Side-chain replacements in a nanobody against an Oppiidae ACB domain protein

The target was an ACB domain-containing protein from Oppiidae, possibly a single domain of a longer chain. The binder was a nanobody of 116 residues, numbered sequentially rather than by an antibody convention. All structures and binding outcomes described here were predicted by computer, and none was measured.

Target sequence: MTTSAEQRFEAAVRVIRALPKSGHYKPTDELRLQFYAYYKQATDGPNTTKKPAFYDLVGKYKWEAWSRLGDTSREEAMEGYVRVFVESLKNMMVAEEDRDVFEPLAPFKEYLPDQSQQEV

Starting nanobody: EVQLQASGGGLVQAGGSLRLSCAASRSIADIFVLGWYRQAPGKQRELVASISIDRITAYPDSVKGRFAISRDNAENTVYLQMNSLKPEDTAVYYCNTQRVDEPPFWGQGTQVTVSS

The predicted pose of the binder on its target:
């Protein structure tokens, strides 16, 4: 269902943006590039922008990561974003003070980190 | 955090070669981009080589074909092989690291002097 994929995508984006940078969630640069690329494909479609100057190191690799998605559809990109996000949450410990950050995922409880193992 | 030490500079005649090393105090295996820069007296610092975690490289036209960057994650070292050196390559050479969404971290430089 196209609407359901959009709802999951927007929930995942909201959670990613709200996660504290000093918390337990510390994605690698490769993972950050995957989030960036899927987000851009989902929101802007295939990359038609000019390649950044070579001295813009991170910009060049962001541009290339987005370009590699080619003609991946909007819905496929949204599903990709959610898949990578859910994978990144495996083995994550959720601190009690961070529980509210995951509220947007409540309707999609199969994506939540295992909070029954979190002790206070 | 990571500390970087560039070495291998020196005096060399035009047409010669040098290999620069940049040793890191920590693992570089998860560092997204490593770069070599140079700064000649009175000039802005400029990029001369970059290498990604996937070993994708980039060079400006001024050094393309003459310089080669490589990374050795097991030795925590990045290298710059400089061939066919010209007097205009005379500069202090620096290495740096850059993570996604963080400012670059710079090492100490090493002097390269190319005599005519």
């Amino acid at each position: 269902m196209t609407t359901s994929a959009e709802q999951r995508f927007e929930a995942a984006v909201r959670v990613i943006r709200a996660l504290p940078k000093s918390g337990h969630y510390k994605p690698t640069d490769e993972l950050r590039l995957q989030f960036y690329a899927y987000y851009k494909q989902a929101t802007d479609g295939p990359n038609t922008t000019k390649k950044p100057a070579f001295y813009d190191l991170v910009g060049k690799y962001k541009w290339e990561a987005w370009s590699r998605l080619g003609d991946t559809s909007r819905e496929e990109a949204m599903e990709g974003y959610v898949r990578v996000f859910v994978e990144s949450l495996k083995n994550m410990m959720v601190a009690e003070e961070d529980r509210d950050v995951f509220e947007p995922l409540a309707p999609f409880k199969e994506y939540l980190p295992d909070q029954s193992q979190q002790e206070v | 955090e990571v500390q970087l030490q560039a070495s291998g500079g020196g005096l060399v005649q035009a047409g010669g070669s040098l290999r620069l090393s940049c040793a890191a105090s920590r693992s570089i295996a998860d560092i997204f981009v490593l770069g070599w820069y140079r700064q000649a007296p009175g000039k802005q610092r400029e990029l001369v080589a970059s290498i990604s975690i996937d070993r994708i490289t980039a060079y400006p036209d001024s050094v393309k074909g003459r310089f080669a960057i490589s990374r050795d994650n097991a030795e925590n070292t990045v290298y710059l092989q400089m061939n066919s050196l010209k007097p205009e390559d005379t500069a202090v050479y620096y290495c740096n690291t850059q993570r996604v969404d963080e400012p670059p971290f710079w090492g100490q430089g090493t002097q390269v002097t190319v005599s005519s």

The starting design lay against helical parts of the target. In CDR1, F32 packed on the target's D29, L33 and Y61, and V33 on its L57 and Y61. In CDR2, S50 met target L57, while S52 and I56 met target Y61, with I56 also making a backbone hydrogen bond. Framework residues L47 and P60 rested on the target's loop residue F54. CDR3 ran across the target's D29, R32, L33 and V58, with V100 hydrogen-bonded through its backbone to D29 and D101 in a salt bridge with target K62. Each mutant was built from, and compared with, the best design up to that point, called the template.

1. S52G removed the CDR2 serine side chain that packed on target Y61. The mutant came out ahead in the prediction and became the template. Glycine only grazed the target's L57 and Y61, but binder D54 now packed on Y61, and binder V100 gained a backbone hydrogen bond to target R32. The extra room or backbone freedom probably let the loop settle more comfortably around the tyrosine.

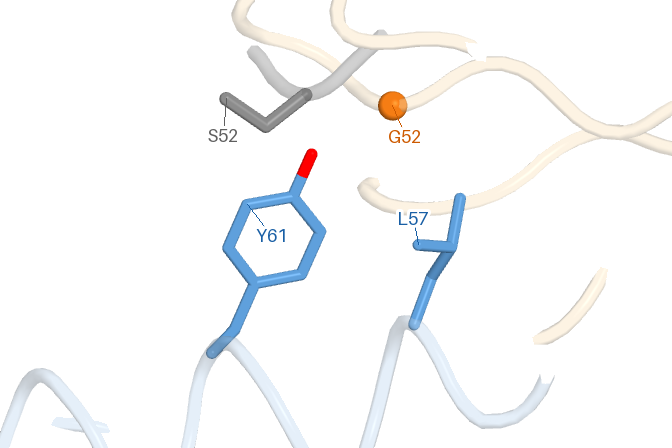
S52G beside target L57 and Y61, with the old side chain in gray, the new one in orange and target residues in blue. Only one of the repeated predictions is pictured each time, with dashes for its possible hydrogen bonds; some don't hold up in repeat predictions, and the text doesn't count them.

2. D54N exchanged a CDR2 aspartate for its neutral amide. The aspartate formed a salt bridge with target K60, hydrogen-bonded to target Y61 and packed against it. By the model, the mutant was far less likely to bind, and it could not be placed reliably. Since asparagine is almost the same size, the loss of the charged carboxylate was the likely cause.

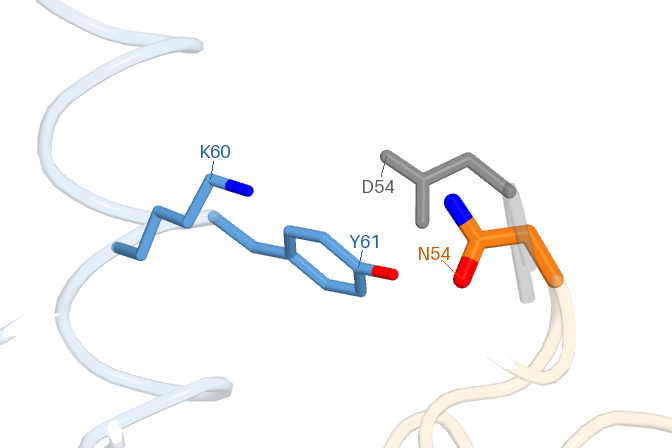
D54N with target K60 and Y61.

3. S50R/G52L enlarged two CDR2 residues that lay lightly against target L57, with the glycine also brushing target Y61. The pair fell far behind the template in the prediction and yielded no dependable structure of the complex. Crowding at this surface was a plausible explanation, although either replacement could have been responsible.

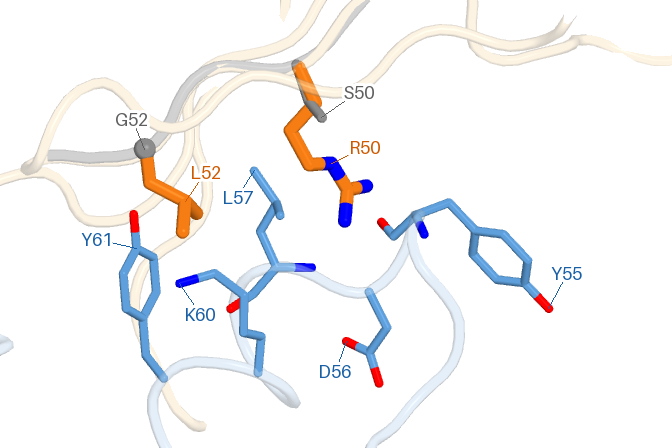
S50R/G52L laid onto the template's pose, with target Y55, D56, L57, K60 and Y61.

4. I56D/D101E altered a CDR2 isoleucine that skimmed the target's L57 and K60, together with the CDR3 aspartate paired with target K62. The prediction scarcely moved, and the template was retained. The new D56 formed a salt bridge with K60, while E101 kept the bridge to K62 and packed on target Y36. Elsewhere, binder Q98 lost its packing on target V58, and binder V100 its hydrogen bond to target R32. Gains and losses may have cancelled.

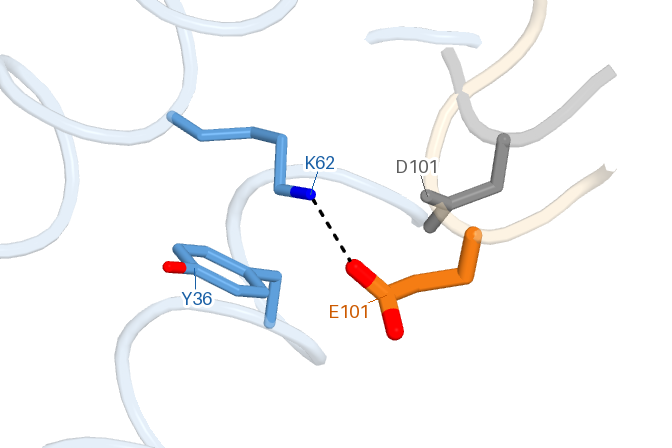
D101E with target Y36 and K62.

5. V100Y placed an aromatic ring in CDR3, where valine packed on the target's D29, R32, L33 and K62 and made backbone hydrogen bonds to D29 and R32. This mutant was about as likely to bind as the template, by the model, and was not kept. Tyrosine packed on the target's L33, V58 and K62 but lacked the backbone bonds, and binder D101 switched its salt bridge from K62 to R32. The loop apparently accommodated the ring by trading one set of contacts for another.

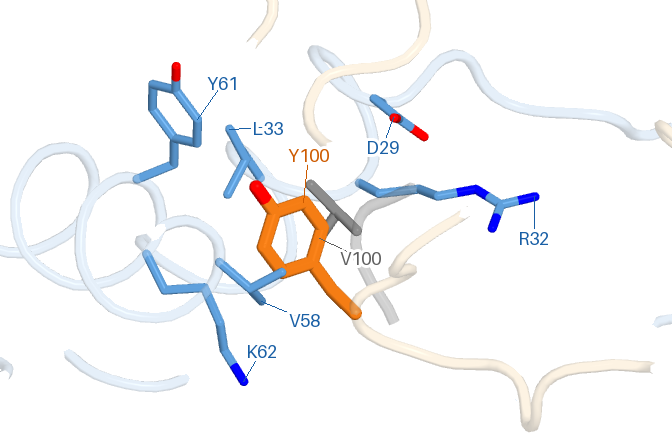
V100Y among target D29, R32, L33, V58, Y61 and K62.

6. D54E/Y59F lengthened the CDR2 acid that engaged the target's K60 and Y61, and removed the hydroxyl from a tyrosine at the edge of target F54. The mutant came out behind in the prediction. Binder F59 remained a marginal contact, whereas E54 left its former partners for a salt bridge with target R68. The displaced acid was the more obvious suspect, but this pair alone could not establish that.

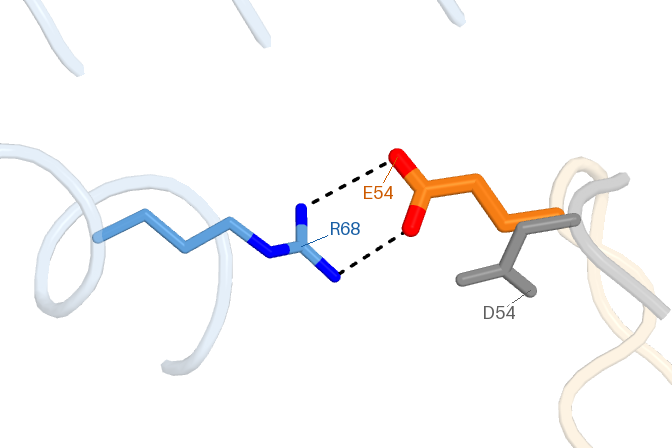
D54E near target R68, with the old binder laid onto the new pose.

7. F32W/Y59K enlarged the CDR1 ring that packed on the target's D29, E30, L33 and Y61, and put lysine in place of the tyrosine bordering target F54. Predicted binding was essentially unchanged, so the template stood. Tryptophan kept the same partners, including a backbone hydrogen bond to D29, and lysine hardly reached F54. Binder Q98 lost its packing on target V58. The larger ring evidently fitted but found nothing new to grip.

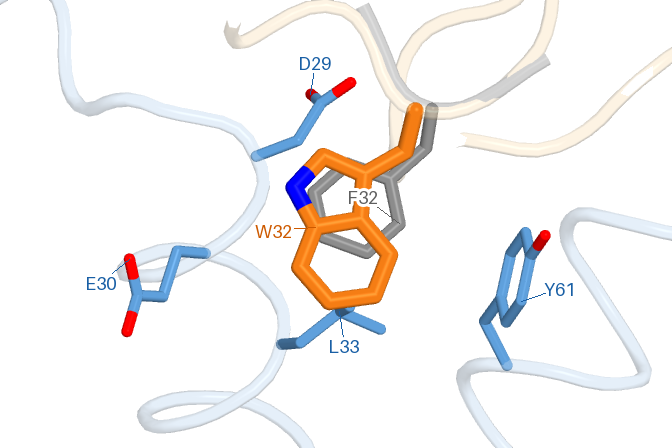
F32W against target D29, E30, L33 and Y61.

8. D54Y substituted tyrosine for the aspartate that bonded to the target's K60 and Y61. The model judged the mutant much less likely to bind and found no convincing placement for it. Tyrosine can form hydrogen bonds, but it is bulky and uncharged. Like asparagine, it probably could not stand in for a compact carboxylate.

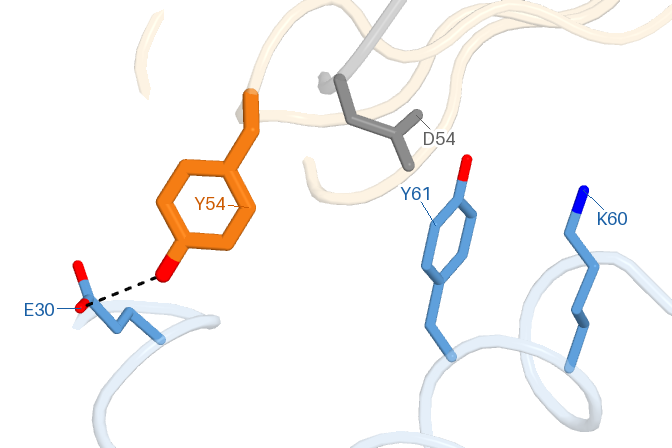
D54Y with target E30, K60 and Y61.

9. I56L rearranged the branching of the CDR2 residue in slight contact with the target's L57 and K60. The mutant finished level with the template in the prediction and was set aside. Leucine packed more fully on both residues, to no evident benefit. Together with the earlier tolerance of aspartate, this suggested that little depended on the side chain at binder position 56.

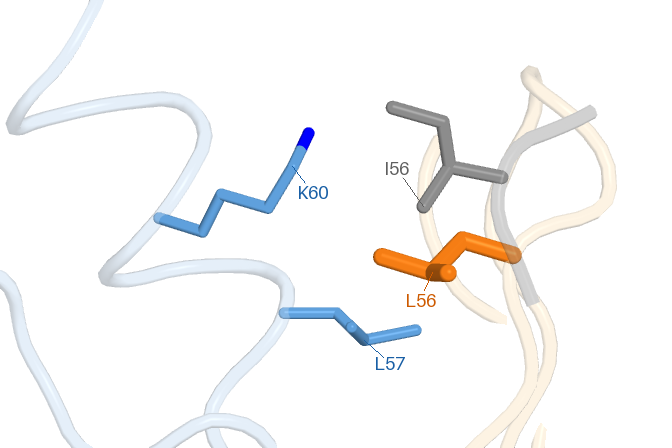
I56L beside target L57 and K60.

10. E102L put a hydrophobic residue in place of the CDR3 glutamate that packed on target R32 and formed a salt bridge with it. By the model, the mutant was more likely to bind, and it became the template, carrying S52G with it. Leucine still packed on R32, though the salt bridge was gone, as were the contact of binder Q98 with target V58 and the hydrogen bond of binder V100 to R32. These losses did not explain the gain. Possibly leucine suited the arginine's hydrocarbon stem, while the salt bridge had been worth little because charged groups must shed water to pair.

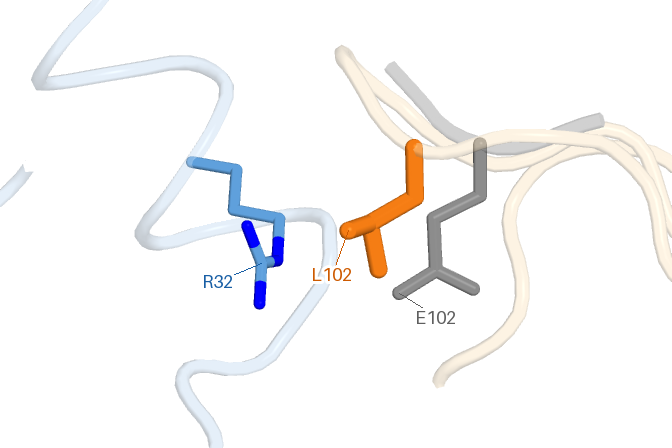
E102L against target R32.

11. D54E, now made alone, added a methylene group to the acid that held the target's K60 and Y61. It came out behind the new template in the prediction. Glutamate made neither the salt bridge nor the hydrogen bond and only brushed Y61. Charge alone therefore seemed insufficient. Glutamate cost less than the neutral replacements had, but the site apparently also required the shorter reach of aspartate.

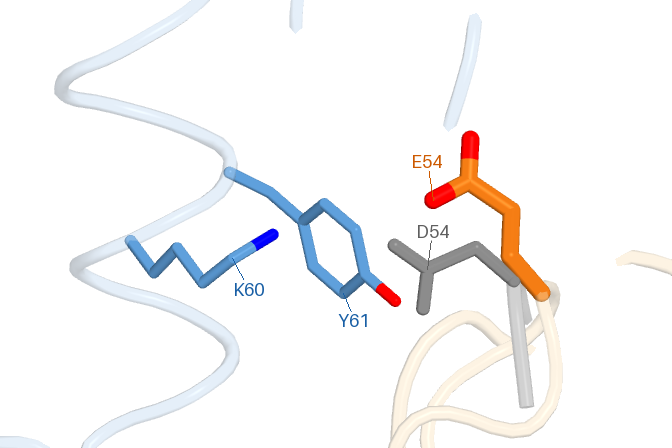
D54E with target K60 and Y61.

12. D101V replaced the CDR3 aspartate that formed the salt bridge with target K62. The predicted likelihood of binding dropped sharply, and no trustworthy pose emerged. Glutamate had been tolerated here in a double mutant and had preserved the bridge. The position thus seemed to need a negative charge, with some latitude in length.

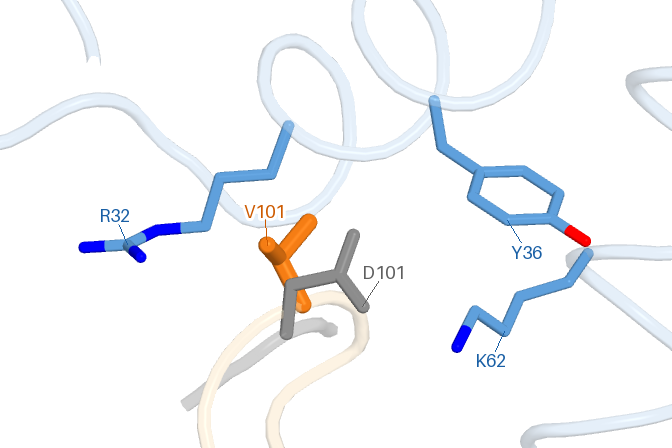
D101V with target R32, Y36 and K62.

13. D30L removed a charge from CDR1, at a residue on the fringe of the target's T28 and D29. The model saw little difference, and the template was unchanged. Leucine made only glancing contact with D29. This position probably lay too far toward the rim for either side chain to matter.

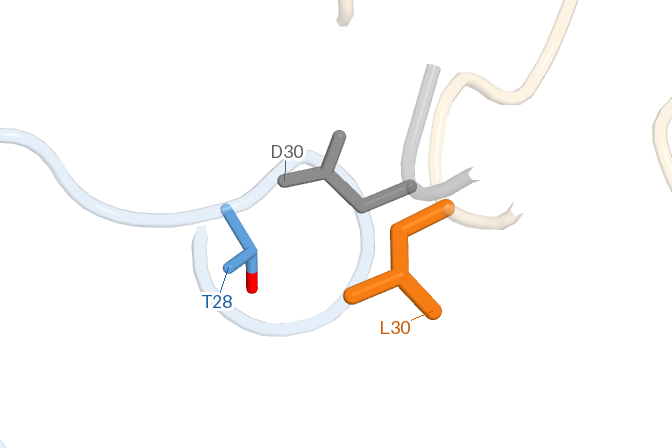
D30L near target T28.

14. I31Y/V100R changed a CDR1 isoleucine that just reached target D29, and the CDR3 valine that hydrogen-bonded to D29 and packed on the target's D29, R32 and L33. The mutant came out far behind in the prediction, without a credible docking arrangement. Bulk alone at binder position 100 was an unlikely cause, since tyrosine had been accepted there. A positive charge near the target's R32 and K62 may have been repelled, but a contribution from I31Y could not be excluded.

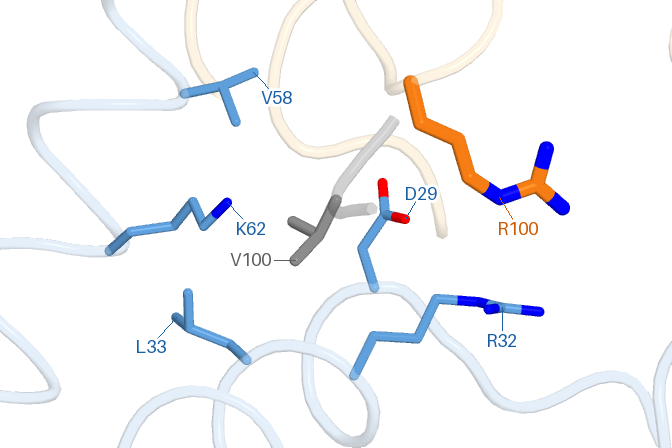
V100R laid onto the template's pose, among target D29, R32, L33, V58 and K62.

15. F32L/S50N replaced the CDR1 phenylalanine lying on the target's D29, E30, L33 and Y61, and the CDR2 serine that grazed its Y55 and L57. The prediction put this mutant ahead, and both replacements joined the template. Leucine kept the backbone hydrogen bond to D29 and exchanged contact with E30 for contact with target V58. Asparagine packed on L57 and hydrogen-bonded to the backbone of Y55, in a target loop. Either the more hydrophobic set of partners or the new bond could have helped, and neither replacement was tested alone.

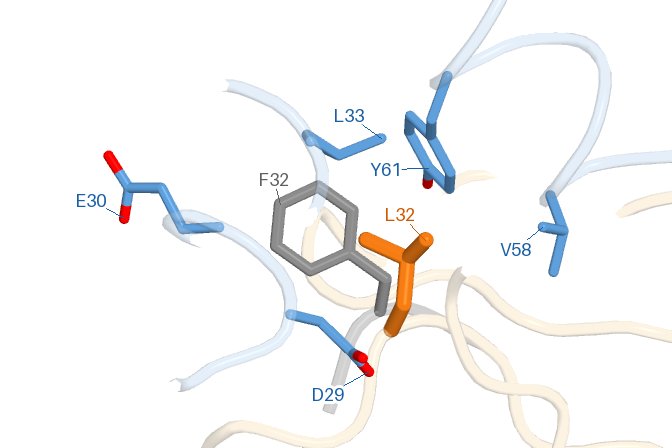
F32L among target D29, E30, L33, V58 and Y61.

16. L102I exchanged the CDR3 leucine resting on target R32 for its isomer. The two designs were about equally likely to bind, by the model, and leucine was retained. Isoleucine also packed on R32, and binder A58 gained contact with target L57. Hydrophobic character seemed to count for more here than exact shape.

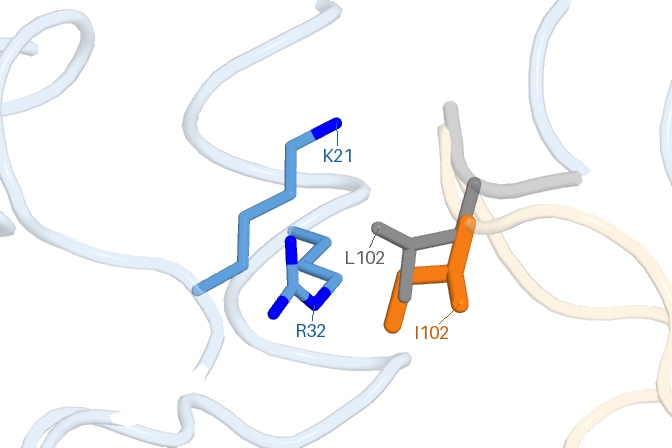
L102I with target K21 and R32.

17. V33W introduced tryptophan where a CDR1 valine nestled against the target's L57, V58 and Y61. The mutant trailed the template by a wide margin in the prediction, and its position on the target was uncertain. Valine probably already filled the available space, so that an indole ring would have forced the surfaces apart.

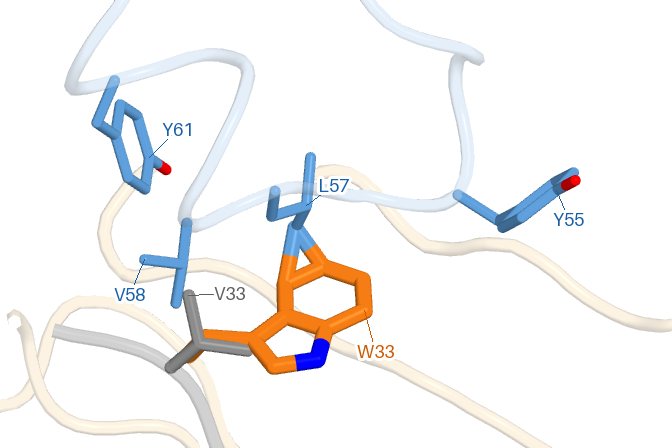
V33W with target Y55, L57, V58 and Y61.

18. L32V shortened the CDR1 leucine that packed on the target's D29, L33, V58 and Y61. It came out neither ahead nor behind in the prediction and was not adopted. Valine lost L33 and V58 but kept its packing on D29 and Y61 and the backbone hydrogen bond to D29. Those features, shared by every residue tried at this position, probably mattered more than side-chain size.

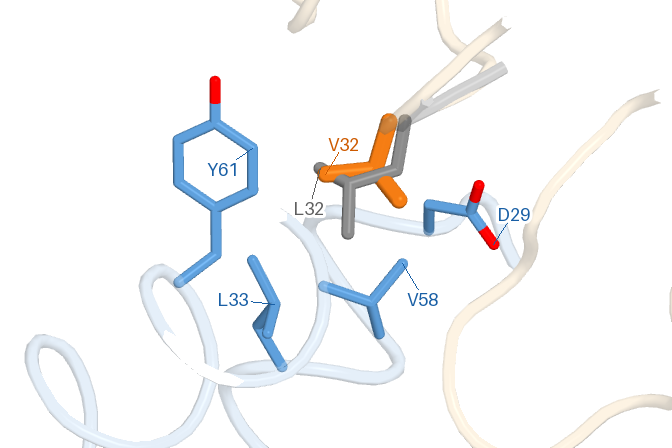
L32V with target D29, L33, V58 and Y61.

The best design was mutant 15, which carried F32L/S50N/S52G/E102L. By the model, it was far more likely to bind than the starting nanobody, although confidence in its interface was only moderate.

Final nanobody: EVQLQASGGGLVQAGGSLRLSCAASRSIADILVLGWYRQAPGKQRELVANIGIDRITAYPDSVKGRFAISRDNAENTVYLQMNSLKPEDTAVYYCNTQRVDLPPFWGQGTQVTVSS

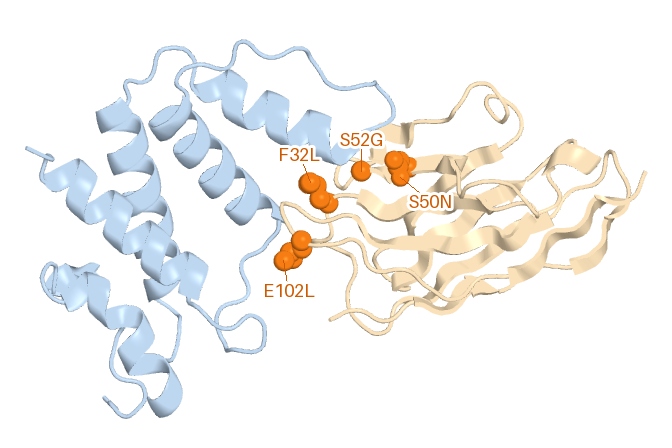
The whole final complex, with the target in pale blue, the binder in pale orange and side chains that differ from the start as orange spheres.

The predictions favored two acidic anchors on the binder. Position 54 needed aspartate, which hydrogen-bonded to target Y61 and, in earlier templates, also paired with target K60. Position 101 needed an acid facing target K62. Between them, the preferred design covered the target's L33, L57, V58 and Y61 with a small valine at position 33 and a hydrophobic residue of more variable size at 32, while the backbones of binder residues 32 and 100 bonded to target D29. Glycine was favored at binder position 52 and a branched hydrophobic residue at 102, against target R32. Asparagine at 50, which reached the backbone of target Y55, was favored in combination with leucine at 32.

Binder positions 30 and 56 offered little to gain, and added contacts did not by themselves improve predicted binding. The predictions weighed against neutralizing either acidic anchor, lengthening the one at 54, or placing a large ring at 33. They also disfavored the combinations S50R/G52L and I31Y/V100R, both of which brought bulk and positive charge to a site already bordered by the target's R32, K60 and K62.